# Side-chain substitutions in a minibinder against tetratricopeptide repeat protein 38-like

The target is tetratricopeptide repeat protein 38-like, from Bilateria.

Target sequence: MSKSWRDCKAWVDYGIPLTTTSNEASKLFDASLTQYVGWYNEESLGGLEATCVKTVEADPNFVMGHVIKNGLDVLGTGRTIRLDQEFDKDIKRMVSLAESNGITDRERKHVNAVRLWAEG

Starting binder sequence: MEEELERMLHMLRNEKDALEMFIYLGRPVADDERSRRNVKEAKRRLKEVEKEIREVEKMLEEVRRANQ

Structure prediction before any mutation:
């Protein structure tokens, strides 16, 4: 049977609370990181890229969902905002959400890192 | 030479940030041997990158002083 992914409570219990209240987004975020850290694709979820997309779709306001999706785009494909108007929109949406939502200092550091990576 | 060192420093700092994020977010999900090995390797690489940053910073200071 499929792996049981971590919900919001599980992340709080570990000591790294996520800034989403969606258990679906939380579980998809776990699955995204698990695939990334383990260097594999989970077929039941369609693989790493699809899982990242599903995470953002499950909670479009979840800043760290966007951070992971955009960060992996840069690191995996070398996308930059200079050459890719759609990626520029994605980065701007991430930054705007980070400014509009309460996020931790660590999360802001990650947003800034991904933005700088995307600028090249 | 100064521009080359500045580009190296930029790349190293980007790598440092990527490694720090990988380690921080990877620890709670590293449940199997491969994932734990990947986090351990990232920690090892981070130490190397931090050393390289210090070396490049020192070289950059020397070049800037010599250009005065």
């Amino acid at each position: 049977m499929s792996k049981s992914w971590r919900d919001c409570k599980a992340w709080v219990d570990y000591g790294i609370p996520l800034t989403t209240t969606s258990n679906e987004a939380s579980k998809l975020f776990d699955a995204s990181l698990t695939q990334y850290v383990g260097w594999y694709n989970e077929e039941s979820l369609g693989g790493l890229e699809a899982t990242c997309v599903k995470t953002v779709e499950a909670d479009p306001n979840f800043v760290m969902g966007h951070v992971i999706k955009n960060g992996l785009d840069v690191l995996g494909t070398g996308r930059t905002i200079r050459l890719d108007q759609e990626f520029d929109k994605d980065i701007k949406r991430m930054v705007s959400l980070a400014e509009s939502n309460g996020i931790t200092d660590r999360e802001r550091k990650h947003v800034n890192a991904v933005r700088l990576w995307a600028e090249g | 030479m100064e521009e080359e060192l500045e580009r190296m420093l930029h790349m190293l700092r980007n790598e440092k940030d990527a490694l720090e994020m990988f380690i921080y977010l990877g620890r709670p999900v590293a449940d199997d041997e491969r994932s734990r090995r990947n986090v351990k390797e990232a920690k090892r690489r981070l130490k190397e990158v931090e050393k390289e940053i210090r070396e490049v910073e020192k070289m950059l200071e020397e070049v800037r002083r010599a250009n005065q």

All structures and outcomes here are computed rather than measured, so every effect on binding is a prediction.

## Step 1: R34S

The R34S variant, set against the starting design, is predicted to be an equivalent binder. In the binder's second helix, R34 hydrogen-bonds to the backbone of target G38 and rests against target W39. Serine keeps neither contact, which suggests that they contribute little. The starting design remains the current lead.

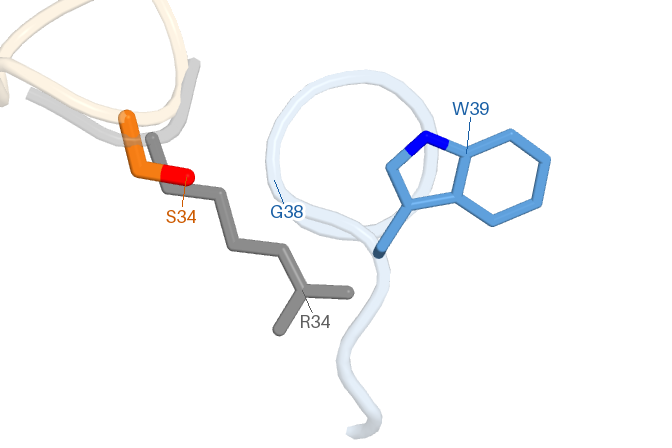
R34S beside target G38 and W39, with the old side chain gray, the new one orange and target residues blue. These views use one predicted model apiece and draw its polar contacts as dashes; the text follows the consensus of the predictions, so the two can differ.

## Step 2: D17Y and G26S

In the D17Y and G26S variant, predicted recognition of the target is far poorer than in the current lead. In the binder's first helix, D17 lies against target A113 and W117, while G26 grazes target V37. The variant cannot be placed reliably, so crowding by either larger side chain is only a possibility.

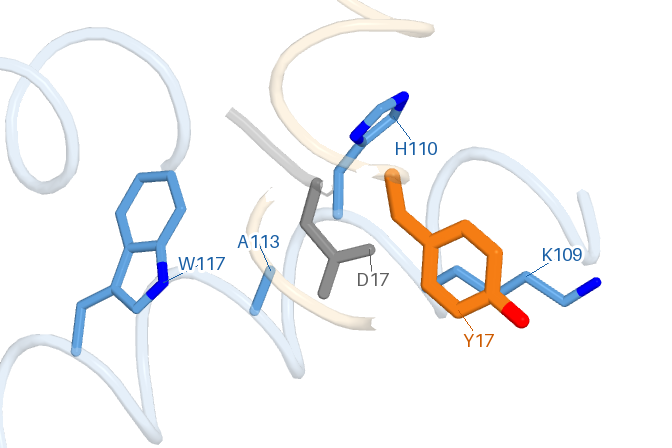
D17Y with target K109, H110, A113 and W117.

## Step 3: K40E

With K40E, the binder is expected to bind as before, and the current lead stands. Neither lysine nor glutamate makes a lasting target contact from this second-helix position, which probably explains why reversing the charge is tolerated.

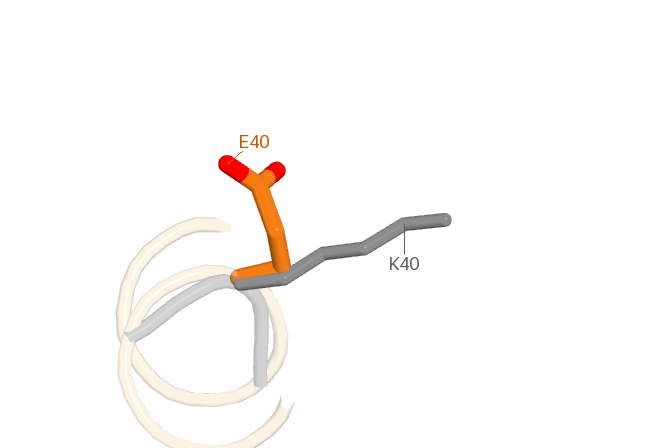
K40E, with no target residue near enough to draw.

## Step 4: F22K and R34Q

The substitutions are F22K and R34Q, and the predicted hold on the target is looser. Binder F22 sits against target Y36 and V37, a largely nonpolar surface that would poorly accommodate a charge. Since binder position 34 tolerates serine, lysine is the likelier cause, though the variant yields no dependable structure to check.

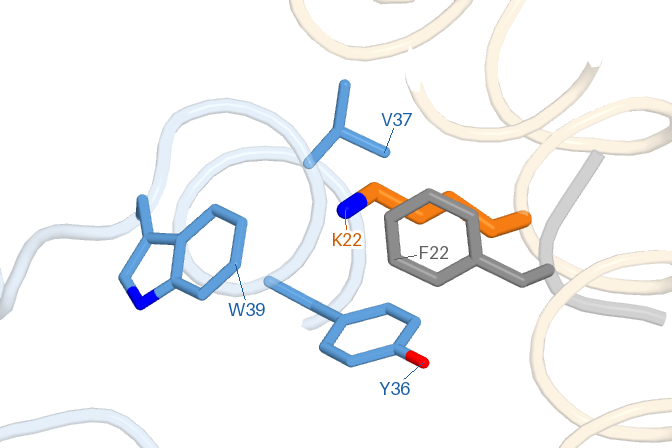
F22K with target Y36, V37 and W39.

## Step 5: L25A and N38M

The L25A and N38M variant is a weaker predicted binder than the current lead. Binder L25 meets target L33 and M64, while binder N38 hydrogen-bonds to the backbone of target V37 and touches W39. Alanine removes hydrophobic bulk and methionine removes the amide. Either could matter, and the variant's placement is uncertain.

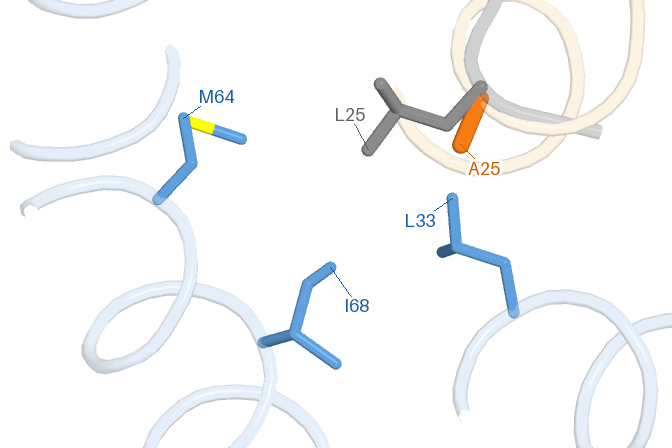
L25A, laid onto the earlier design's pose, with target L33, M64 and I68.

## Step 6: N38F

In the N38F variant, modelled recognition is far poorer than in the current lead. No reliable binding arrangement emerges. Phenylalanine, like methionine, cannot reproduce the amide's hydrogen bond to target V37, so binder position 38 appears to need a compact polar side chain despite having target W39 as a neighbour.

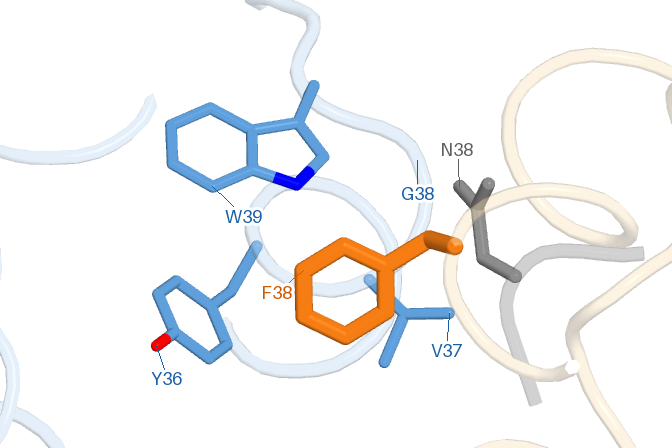
N38F with target Y36, V37, G38 and W39.

## Step 7: D17H

Carrying D17H, the binder is predicted to bind less readily. Its position on the target is unresolved, leaving the histidine's contacts unknown. Together with the tyrosine variant, this suggests that a ring fits poorly near target A113 and W117, or that the aspartate's charge is useful.

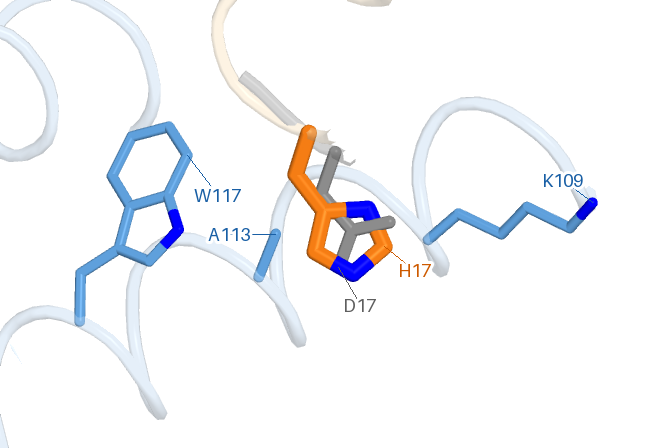
D17H with target K109, A113 and W117.

## Step 8: D31E and R34K

The substitutions D31E and R34K leave the computed hold neither tighter nor looser, and they are not kept. In the binder's loop, glutamate preserves the aspartate's salt bridges to target K3 and R6. Binder K34 retains the hydrogen bond to target G38 but loses W39. Conserved charges plausibly account for the similar result.

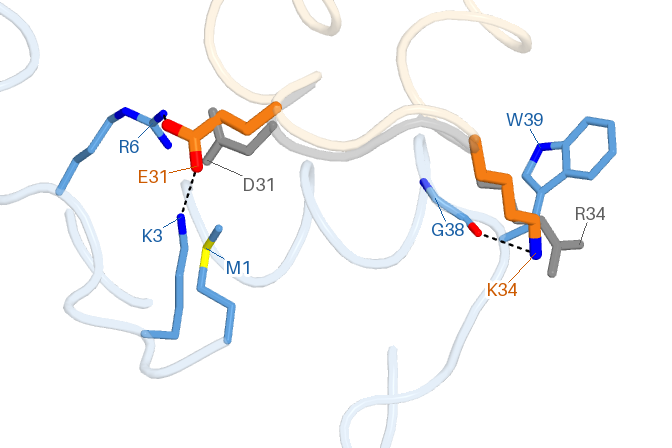
D31E and R34K with target K3, R6, G38 and W39.

## Step 9: E20D

The E20D variant, set against the current lead, is a stronger predicted binder and replaces it. Both acids form a salt bridge from the binder's first helix to target K109. The shorter aspartate may give up less freedom in doing so, but the contacts alone do not explain the gain.

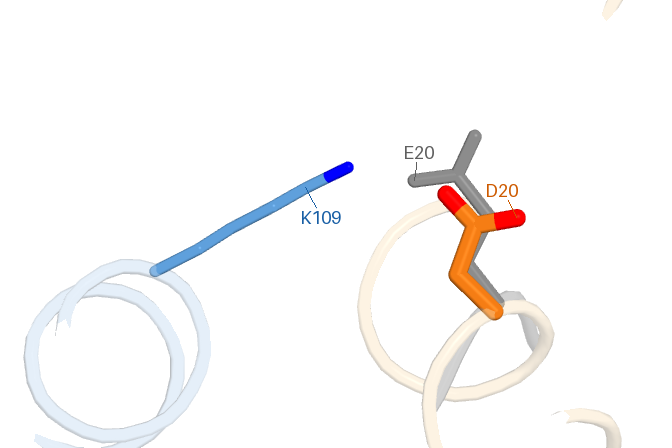
E20D with target K109.

## Step 10: N14Y and R27Y

In the N14Y and R27Y variant, predicted recognition is far poorer than in the current lead. Tyrosine at binder position 14 still touches target W117 but loses a backbone hydrogen bond to it. Binder position 27 only brushes target Y14 before and after. The lost bond is a plausible cause, and a new contact between binder L25 and target I68 does not compensate.

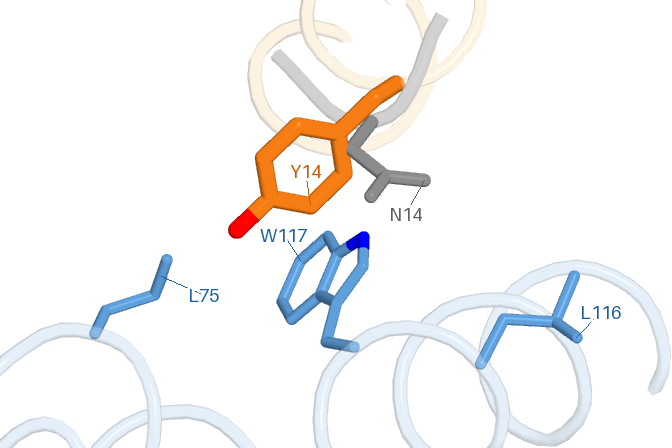
N14Y with target L75, L116 and W117.

## Step 11: F22I and R27A

With F22I and R27A, the binder is expected to bind less readily. Binder I22 keeps target Y36 but loses V37, while position 27 stays peripheral. Binder N14 loses its hydrogen bond to target W117, binder V29 exchanges target V37 for D30, and binder M21 gains target I68. Beta-branched isoleucine may seat the helix less well, although its effect is not isolated.

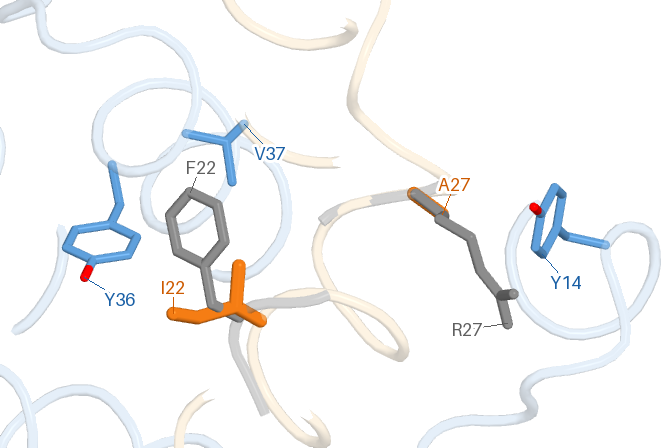
F22I and R27A with target Y14, Y36 and V37.

## Step 12: A18M and D31L

The substitutions are A18M and D31L, and the modelled hold is tighter, so both enter the current lead. Where binder A18 touches target W117, the long, flexible methionine reaches target L75, A113 and V114. Binder L31 gives up the salt bridge to target R6. Binder N14 also loses its hydrogen bond to target W117, and binder M21 and V29 lose target W117 and W11 respectively. New hydrophobic burial probably outweighs these losses, but neither substitution is tested alone.

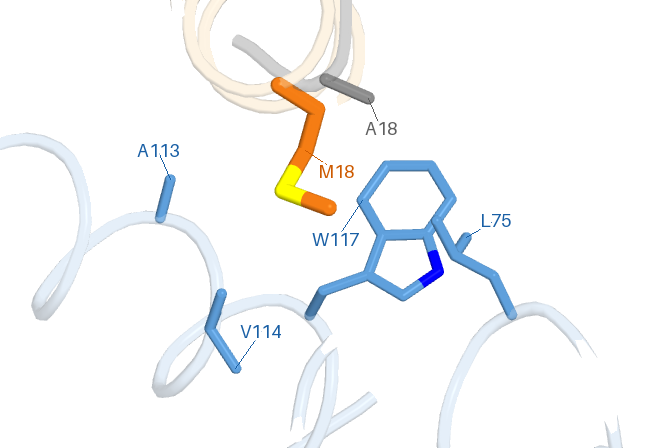
A18M with target L75, A113, V114 and W117.

## Step 13: L25R

The L25R variant is predicted to be a weaker binder than the current lead. Leucine rests on target L33, whereas arginine only skims target Y14, and the binder docks differently. This hydrophobic site seems unable to accept a long, charged side chain.

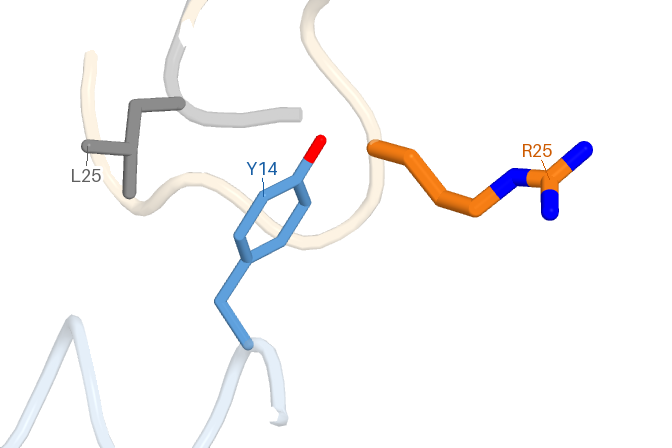
L25R with target Y14, the old binder laid onto the new pose.

## Step 14: F22L and R34V

In the F22L and R34V variant, computed recognition is improved, making it the current lead. Binder position 22 moves from target Y36 and V37 to L75. Binder V34 settles against target G38, which the arginine by now scarcely reaches. Binder M21 gains target V114, binder L25 gains target I68, and binder S35 hydrogen-bonds to the backbone of target G38. The two smaller nonpolar residues may together let the helices fit more closely.

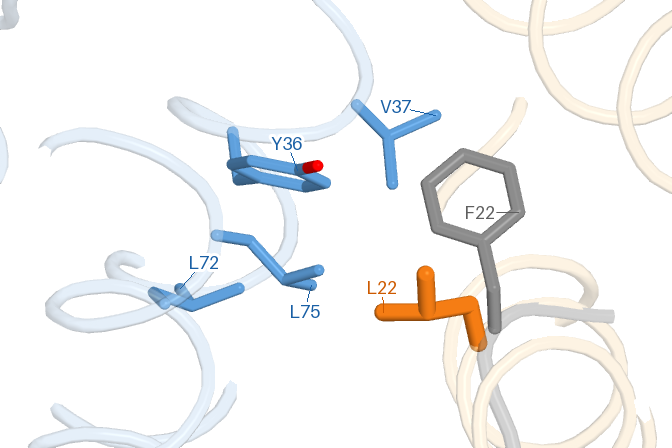
F22L with target Y36, V37, L72 and L75.

## Step 15: R27I and V29D

Bearing R27I and V29D, the binder is predicted to bind far less readily. Binder V29 nestles against target L33, T34 and V37, whereas binder R27 hardly meets target Y14. Burying a carboxylate in place of valine is the likelier problem, but the variant gives no trustworthy complex, and a role for position 27 cannot be excluded.

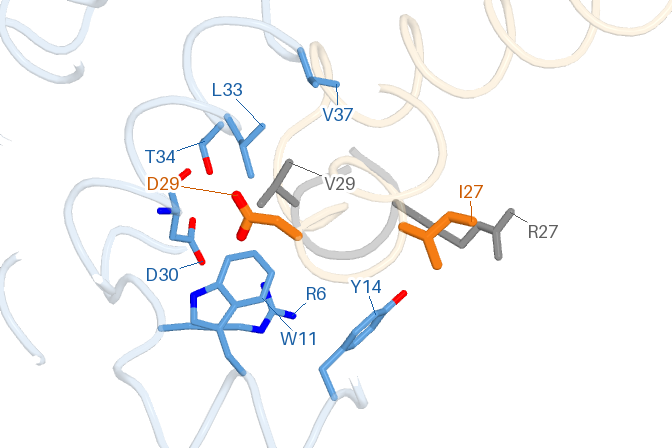
V29D and R27I, laid onto the earlier design's pose, with target residues including Y14, L33, T34 and V37.

## Step 16: N14M and M21I

The substitutions N14M and M21I make the predicted hold far looser. Binder M14 keeps target W117 but loses L116, and binder I21 keeps target H110 but loses V114. Although binder D17 gains target A113, binder M18 loses target A113 and V114, and binder L22 loses target L75. The pair appears to disrupt the first helix's hydrophobic cluster.

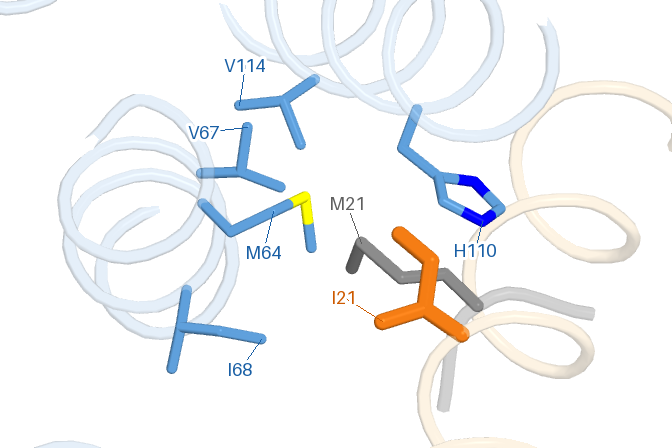
M21I with target M64, V67, I68, H110 and V114.

## Step 17: N14M and M18S

The N14M and M18S variant, set against the current lead, is a weaker predicted binder. Binder M14 again loses target L116, and the small, polar S18 touches target L75 and W117 without reaching A113 or V114. Binder M21, L22 and L25 lose target V114, L75 and I68 respectively, while binder D17 gains target A113 and binder L22 gains target Y36. Reduced burial is a reasonable explanation, though N14M may contribute here and in the previous step.

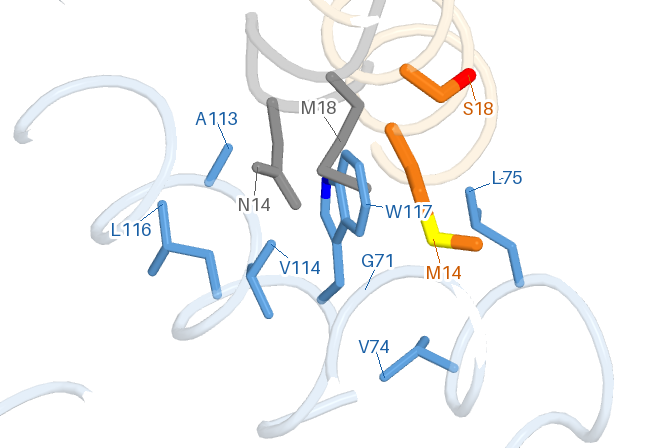
M18S and N14M with target L75, A113, V114, L116 and W117.

## Step 18: H10R

In the H10R variant, predicted recognition is improved over the current lead, and the substitution is kept. At this stage neither histidine nor arginine touches the target consistently. Binder N14, one helical turn away, gains hydrogen bonds to the backbone of target A113 and W117, so the benefit is probably indirect.

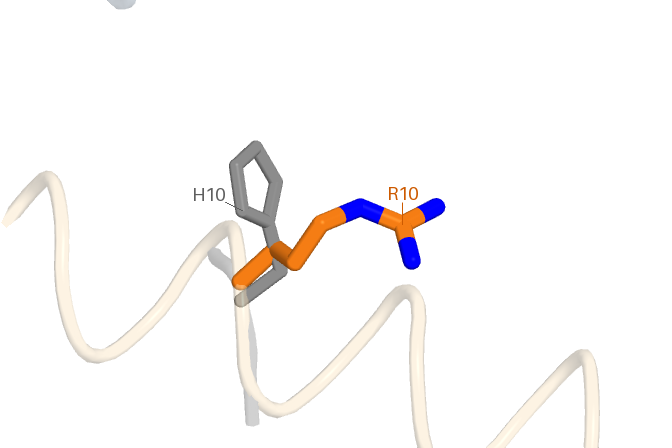
H10R, with no target residue near enough to draw.

## The resulting design

The best design carries H10R, A18M, E20D, F22L, D31L and R34V. It is predicted to bind far better than the starting design, and its interface is modelled with confidence.

Final binder sequence: MEEELERMLRMLRNEKDMLDMLIYLGRPVALDEVSRRNVKEAKRRLKEVEKEIREVEKMLEEVRRANQ

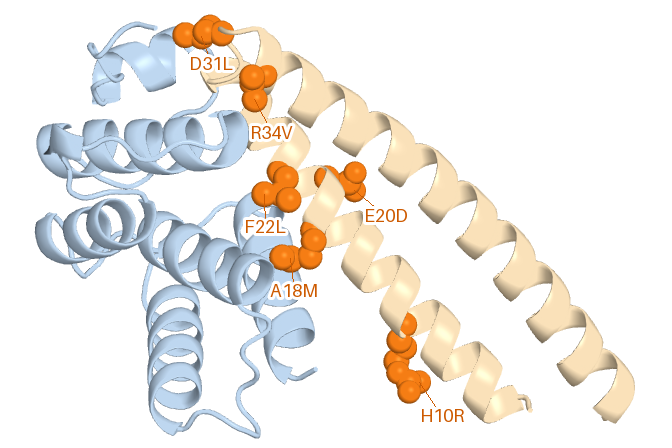
The whole final complex, with the target pale blue, the binder pale orange and side chains that differ from the start as orange spheres.

## What the predictions favor

The predictions favor a continuous nonpolar face on the binder's first helix. Methionines at 18 and 21 cover target L75, H110, A113, V114 and W117, leucines at 22 and 25 meet target L75, L33 and I68, and valine at 29 sits on target L33, T34 and V37. Binder Y24 and P28 extend this face towards target I16, and binder E15 touches target W117, but these positions are untested.

Small amides that bond to the target's backbone are favored on either side: binder N14 at target A113 and W117, and binder N38 at target V37. The binder also fares best with aspartate at 17 and 20 and arginine at 10. Its positions 31, 34 and 40 are permissive, and the loop's salt bridges appear dispensable.

The predictions argue against rings at binder positions 17 and 38 and arginine at 25. Less directly, paired substitutions caution against charge at 22 or 29, isoleucine at 21 or 22, small residues at 18 or 25, and replacing N14.